# Mutating a minibinder against prefoldin subunit 1

The target is prefoldin subunit 1 from Brachionus: MSTAVLHPNVDLELKKAFEDLQVKMLTNRNQMKVIGAQVDQLKRQIQHAKLTESELNQLEKSVPMYEGIGRMFVLSDKDKVMKNLDTKAKNYETKIQSLEKSKEYLEKSLKDSEQSLRELISVKQGKK

The starting binder is: DEDDEWERMMMKKQIKILDRLIEILEELAQSSGSDDDKDMLEEMIAALRANKRELKAELEALEE

Predicted starting complex, target first:
């Protein structure tokens, strides 16, 4: 019995809301890919920093055959390099935490947009 | 990985939203007495179905 007679303003409003949702879903999808790639890159950089730290530690404790090029240079700069690697890894982890919050925002934004459209549709179903 | 899992979860959520919206719009189109309103609603439904097809294809690509 509900006549789905769309009010003139409501017709344009529904169409606009639908188009906005489509754009937001596409934007959300693109942002998901960007965030995923950024997190992957940061995780690889953390792994690389940790592997480099491990190799530098092994050079101090391993056989002298690495001493001619890497060990003299590494020993002088080792403490600085190790500290820089640790700082880099911590900065990368902080950035990952920020990206995790962006993930939460994308989930909430999508849910809110769907709810808004559903409410608009519900109003139209209940109108004359 | 974990980020791939998150992407898959988000795509599944978007598919679920599309399914719910398609259902609602189909019901609205069936109850509509206006041919112009039905045509507009069917056009919107077709766009949602196209979006859903693209999303399912991307989801399958992520799953290998």

All structures and binding effects described here are computed predictions, not measurements.

1. What happens with the binder mutations D3A/I17N/E27K, given that Asp3 forms salt bridges with the target's Lys43 and Lys103, Ile17 rests against its Leu110 and Glu114, and Glu27 grazes its Gln125? The calculation disfavors this candidate. Ala3 forms no salt bridges, and Asn17 hydrogen-bonds to Glu114 but leaves Leu110. Either loss could contribute.

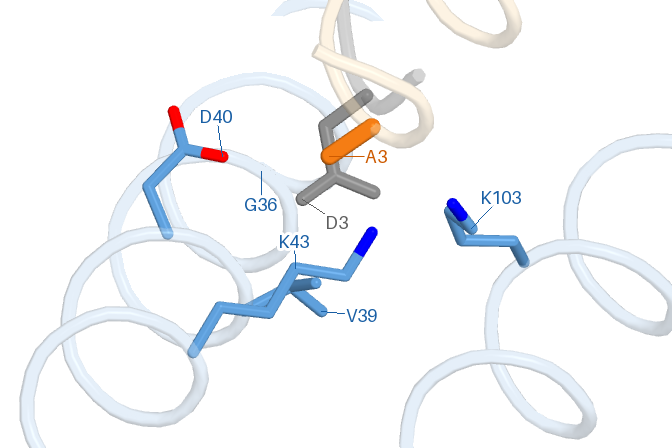
D3A near target Asp40, Lys43 and Lys103, with the old side chain gray, the new one orange and target residues blue. The close-ups each come from a single predicted structure, whose polar contacts are dashed; only those that persist from model to model count as bonds in the text.

2. Binder Met9 only brushes target Glu107, while Ile17 lies against target Leu110 and Glu114, so how does M9K/I17K fare? It is a poorer predicted binder than the start. Lys9 finds no steady partner, and Lys17 hardly reaches either neighbor. As with asparagine, lost hydrophobic packing at position 17 is a plausible cause.

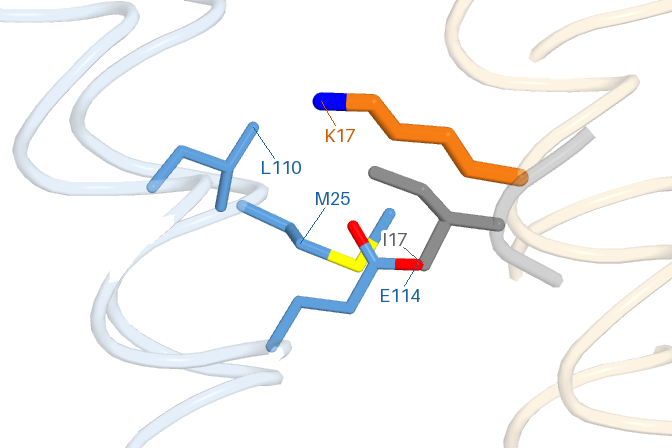
I17K beside target Met25, Leu110 and Glu114.

3. What does W6E/L25E do, when Trp6 contacts the target's Met32, Ile35, Lys103, Leu106 and Glu107, and Leu25 skims its Ile121? The predicted loss is large, and the binder can no longer be placed reliably. Putting charges beside hydrophobic surfaces is probably costly, though neither mutation is tested alone.

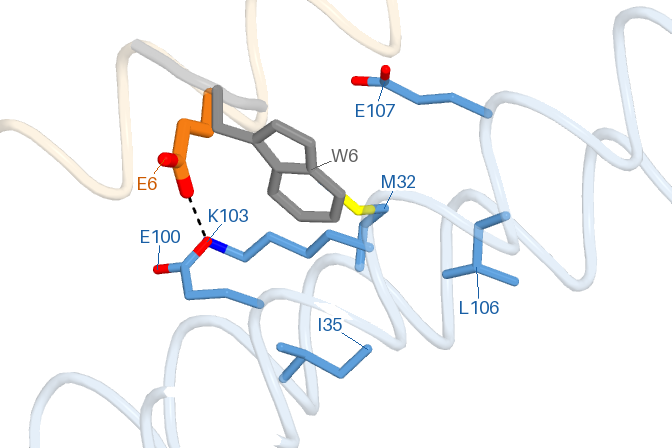
W6E among target Met32, Ile35, Lys103, Leu106 and Glu107.

4. Does E7Q matter, where Glu7 lightly touches target Met32, Lys33 and Gly36? It is predicted to be tolerated, and the starting design stays. Gln7 keeps the same faint contacts, suggesting that this charge contributes little here.

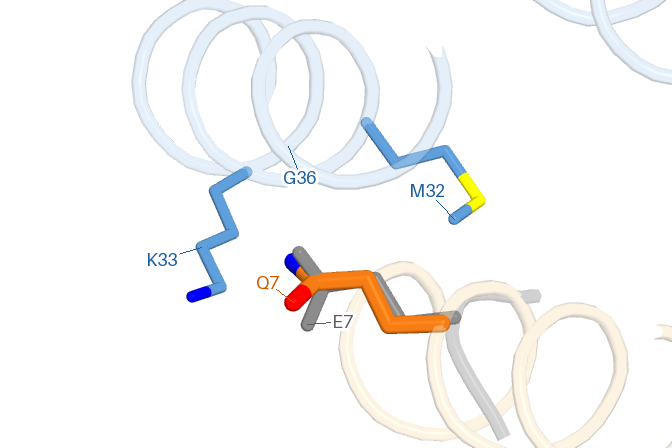
E7Q near target Met32, Lys33 and Gly36.

5. Binder Ile24 sits against target Arg118 and Ile121, so what follows from I24D? The calculation favors it, making this the best design so far. Asp24 still meets Ile121 and adds a salt bridge to Arg118, against which binder Arg20 and Leu21 now also settle. Pairing with the arginine's positive charge likely explains the gain.

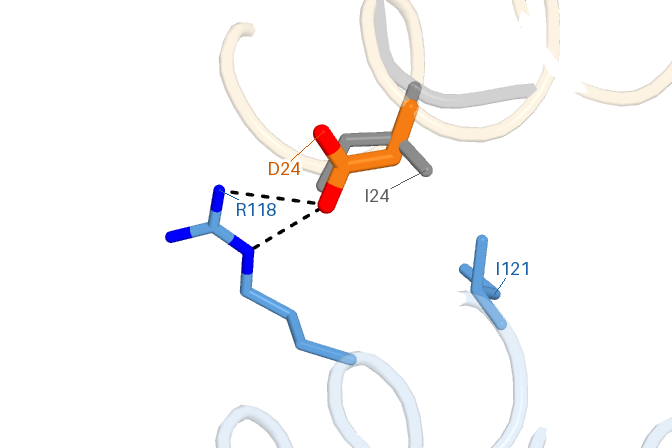
I24D beside target Arg118 and Ile121.

6. With Asp24 in place, what about D3N/A47S/N51I, where Asp3 pairs with target Lys43 and Lys103, Ala47 grazes target Phe18 and Gln22, and Asn51 hydrogen-bonds to target Arg29? Predicted binding is about the same, and the mutations are dropped. Asn3 bonds to the backbone of target Gly36, Ser47 meets Phe18, and Ile51 loses the Arg29 bond. These exchanges may cancel.

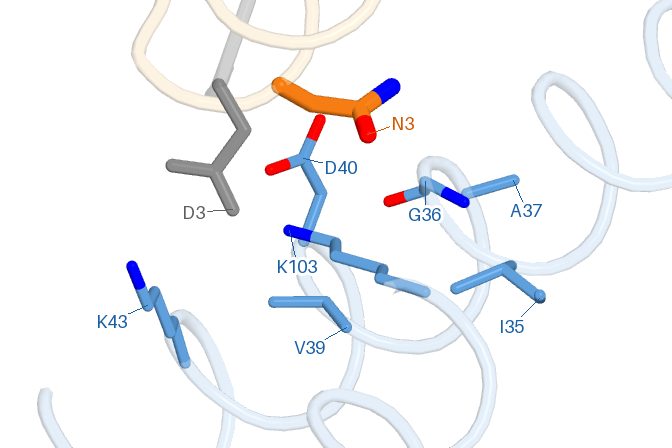
D3N near target Gly36, Asp40, Lys43 and Lys103.

7. How does I17L/L48Q compare, replacing the isoleucine on target Leu110 and Glu114 and the leucine on target Phe18? The calculation has no preference, so the best design so far stands. Both new side chains keep those contacts. Leucine, unlike asparagine or lysine, probably preserves the hydrophobic fit at position 17.

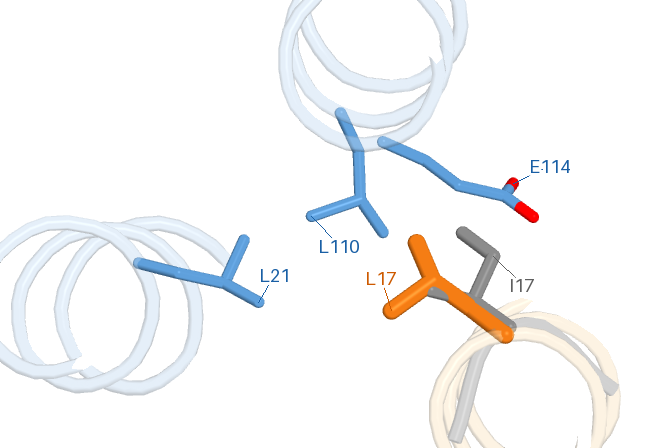
I17L beside target Leu21, Leu110 and Glu114.

8. What does N51I do alone, given Asn51's hydrogen bond to target Arg29? It is predicted to be neutral and is not kept. Ile51 only skims target Gln22 and Met25, so the hydrogen bond appears dispensable.

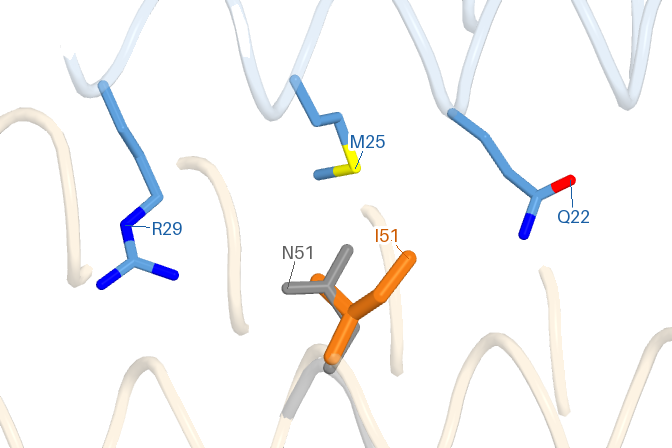
N51I near target Gln22, Met25 and Arg29.

9. What comes of M10K/L21Y/L48Q, where Met10 contacts the target's Met32 and Glu107, Leu21 its Leu117 and Arg118, and Leu48 its Phe18? This candidate is predicted to be severely damaging and yields no reliable bound arrangement. Since L48Q is tolerated in candidate 7, suspicion falls on the charge of Lys10 or the bulk of Tyr21.

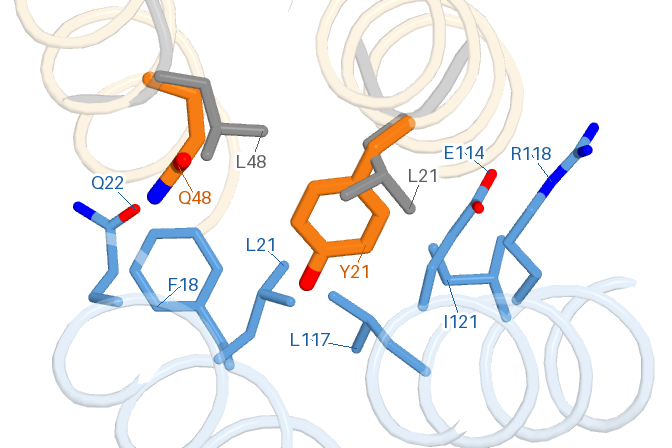
L21Y/L48Q overlaid on the earlier design's pose, near target Phe18, Leu117 and Arg118.

10. Binder Glu2 has no steady partner, while Glu58 forms salt bridges with target Arg29 and Lys33, so how does E2N/E58I do? There is no clear predicted gain or loss, and neither mutation is retained. Asn2 just reaches target Lys43, and Ile58 just reaches Arg29. The lost bridges may be worth little, as is common for water-exposed pairs.

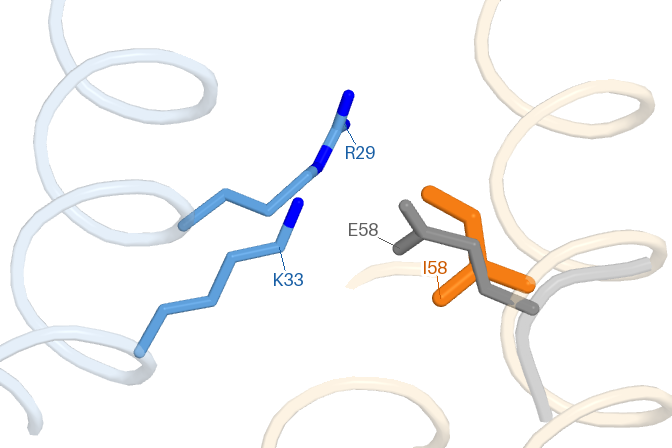
E58I beside target Arg29 and Lys33.

11. What is the effect of M44Y, where Met44 lies on target Leu14, Lys15 and Phe18? The ring is predicted to be tolerated, but methionine stays. Tyr44 touches the same residues, suggesting that either large side chain can cover this patch.

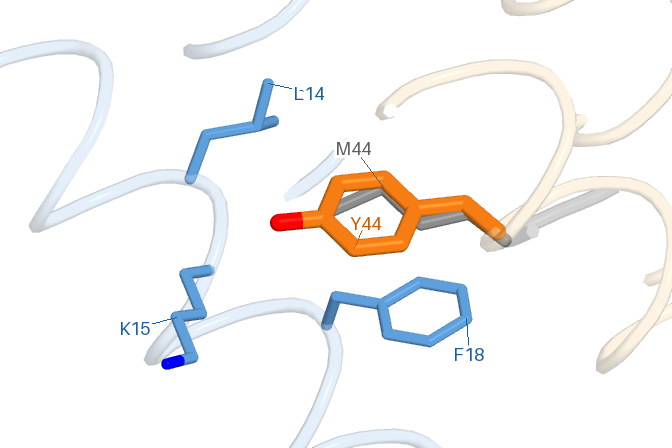
M44Y against target Leu14, Lys15 and Phe18.

12. How does W6M/L21V fare, when Trp6 now rests on target Met32 and Lys103 and hydrogen-bonds to Glu107, and binder Leu21 contacts target Leu117 and Arg118? It is a better predicted binder, and both mutations carry forward. Met6 loses the hydrogen bond but adds target Ile35, while Val21 keeps leucine's partners. Nearby, binder Asp3 trades its salt bridges for contact with target Gly36 and Ala37. Flexible methionine may let this end of the helix settle better, though valine could share the credit.

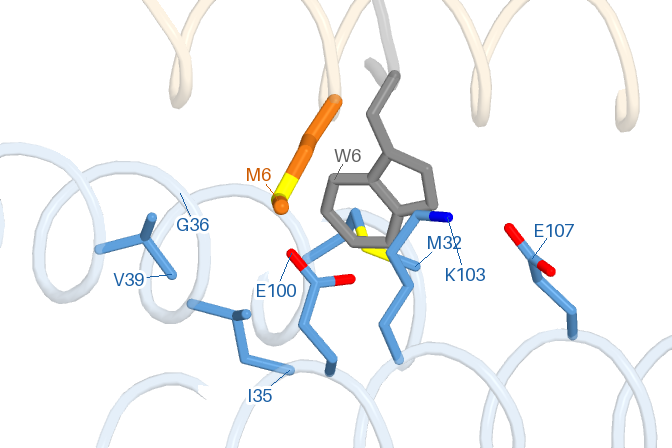
W6M among target Met32, Ile35, Lys103 and Glu107.

13. What about D3S/M10H/K13M, where Asp3 sits by the target's Gly36, Ala37 and like-charged Asp40, Met10 touches its Arg29 and Met32, and Lys13 pairs with its Glu107? The combination is predicted to be advantageous and becomes the best design so far. Ser3 keeps a backbone hydrogen bond to Asp40, His10 adds target Asn28, and Met13 spreads across target Glu107, Leu110 and Lys111. Reduced repulsion and broader packing may both help, but their shares cannot be separated.

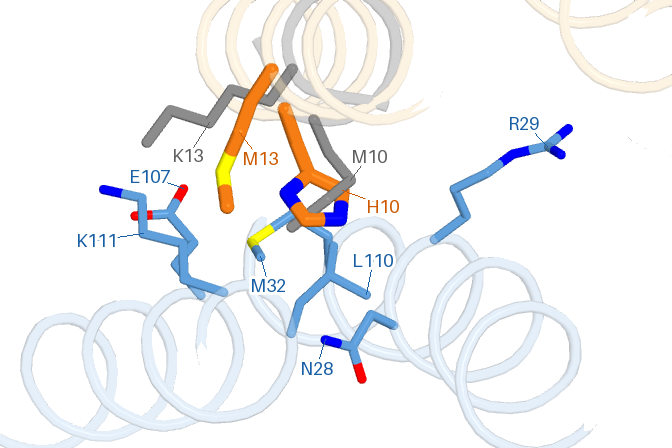
M10H/K13M near target Asn28, Arg29, Met32, Glu107, Leu110 and Lys111.

14. Does S3H change anything, given that Ser3 touches target Gly36 and bonds through its backbone to target Asp40? The prediction hardly moves, so serine remains. His3 keeps both contacts and adds target Ala37. A backbone bond needs no particular side chain, which may explain the tolerance.

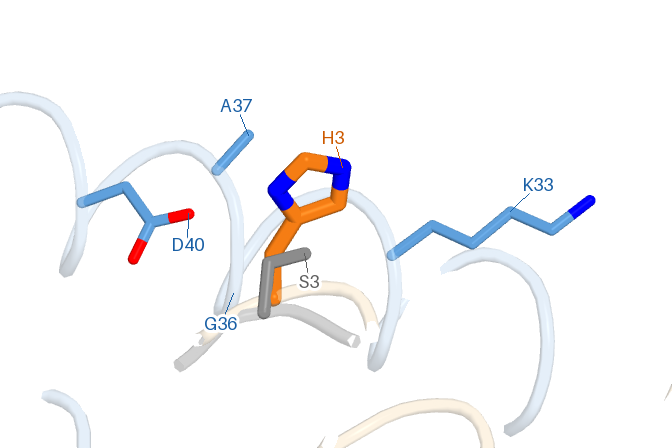
S3H near target Gly36, Ala37 and Asp40.

15. Binder Val21 contacts target Leu117 and Arg118, so what does V21I bring? The calculation rates the two alike, and valine stays. Ile21 also reaches target Glu114, but the added contact brings no evident benefit.

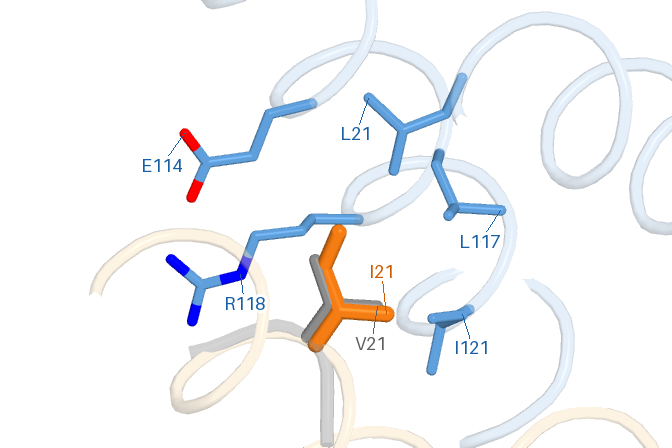
V21I beside target Glu114, Leu117 and Arg118.

16. What results from D1K/M6L/L28N, where Asp1 grazes the target's Asp40, Met6 contacts its Met32, Ile35, Gly36 and Lys103, and Leu28 its Ile121, Lys124 and Gln125? The set is predicted to be tolerated but is not adopted. Lys1 remains marginal, Leu6 keeps only Lys103, and Asn28 hydrogen-bonds to the backbone of Ile121 while still touching Gln125. New polar contacts may offset the lost packing.

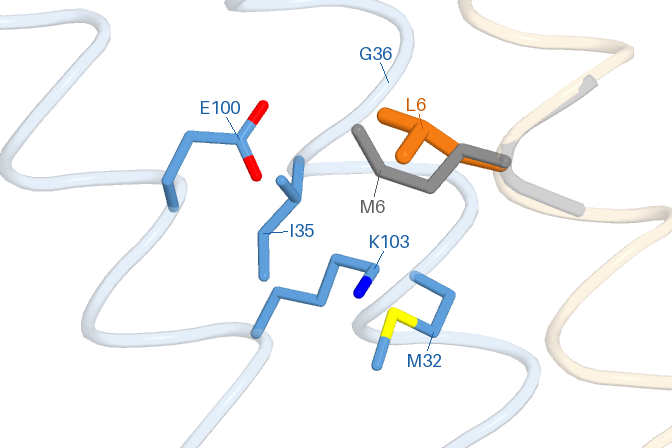
M6L among target Met32, Ile35, Gly36 and Lys103.

The best design overall is candidate 13, a far better predicted binder than the start, carrying D3S/W6M/M10H/K13M/L21V/I24D: DESDEMERMHMKMQIKILDRVIEDLEELAQSSGSDDDKDMLEEMIAALRANKRELKAELEALEE

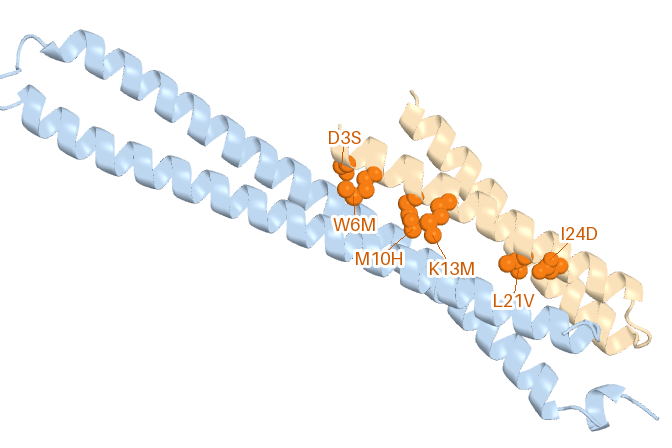
The final complex, with the target pale blue, the binder pale orange and side chains that differ from the start as orange spheres.

The predictions favor a binder whose first helix carries most of the interface with medium-sized, largely nonpolar side chains. Position 17 suits isoleucine or leucine against target Leu110, and position 21 valine or isoleucine against target Leu117. Met6 and His10 by target Met32, Met13 by target Leu110, and an uncharged residue at position 3 by target Asp40 all belong to favored combinations. The only gain traced to a single mutation is Asp24, opposite target Arg118.

The second helix appears more permissive. It covers target Phe18 with methionine or tyrosine at position 44 and leucine or glutamine at 48, and its polar contacts at 51 and 58 seem replaceable. Binder Gln14, Leu18, Arg20 and Leu55 also line the modelled interface, but their preferences are untested.

The calculations disfavor candidates with asparagine or lysine at 17, and strongly disfavor glutamates at 6 and 25 together, or lysine at 10 alongside tyrosine at 21. Each warning comes from combined mutations, but the pattern argues for keeping charge and excess bulk off the hydrophobic contacts, and placing a charge where the target offers its opposite at Arg118.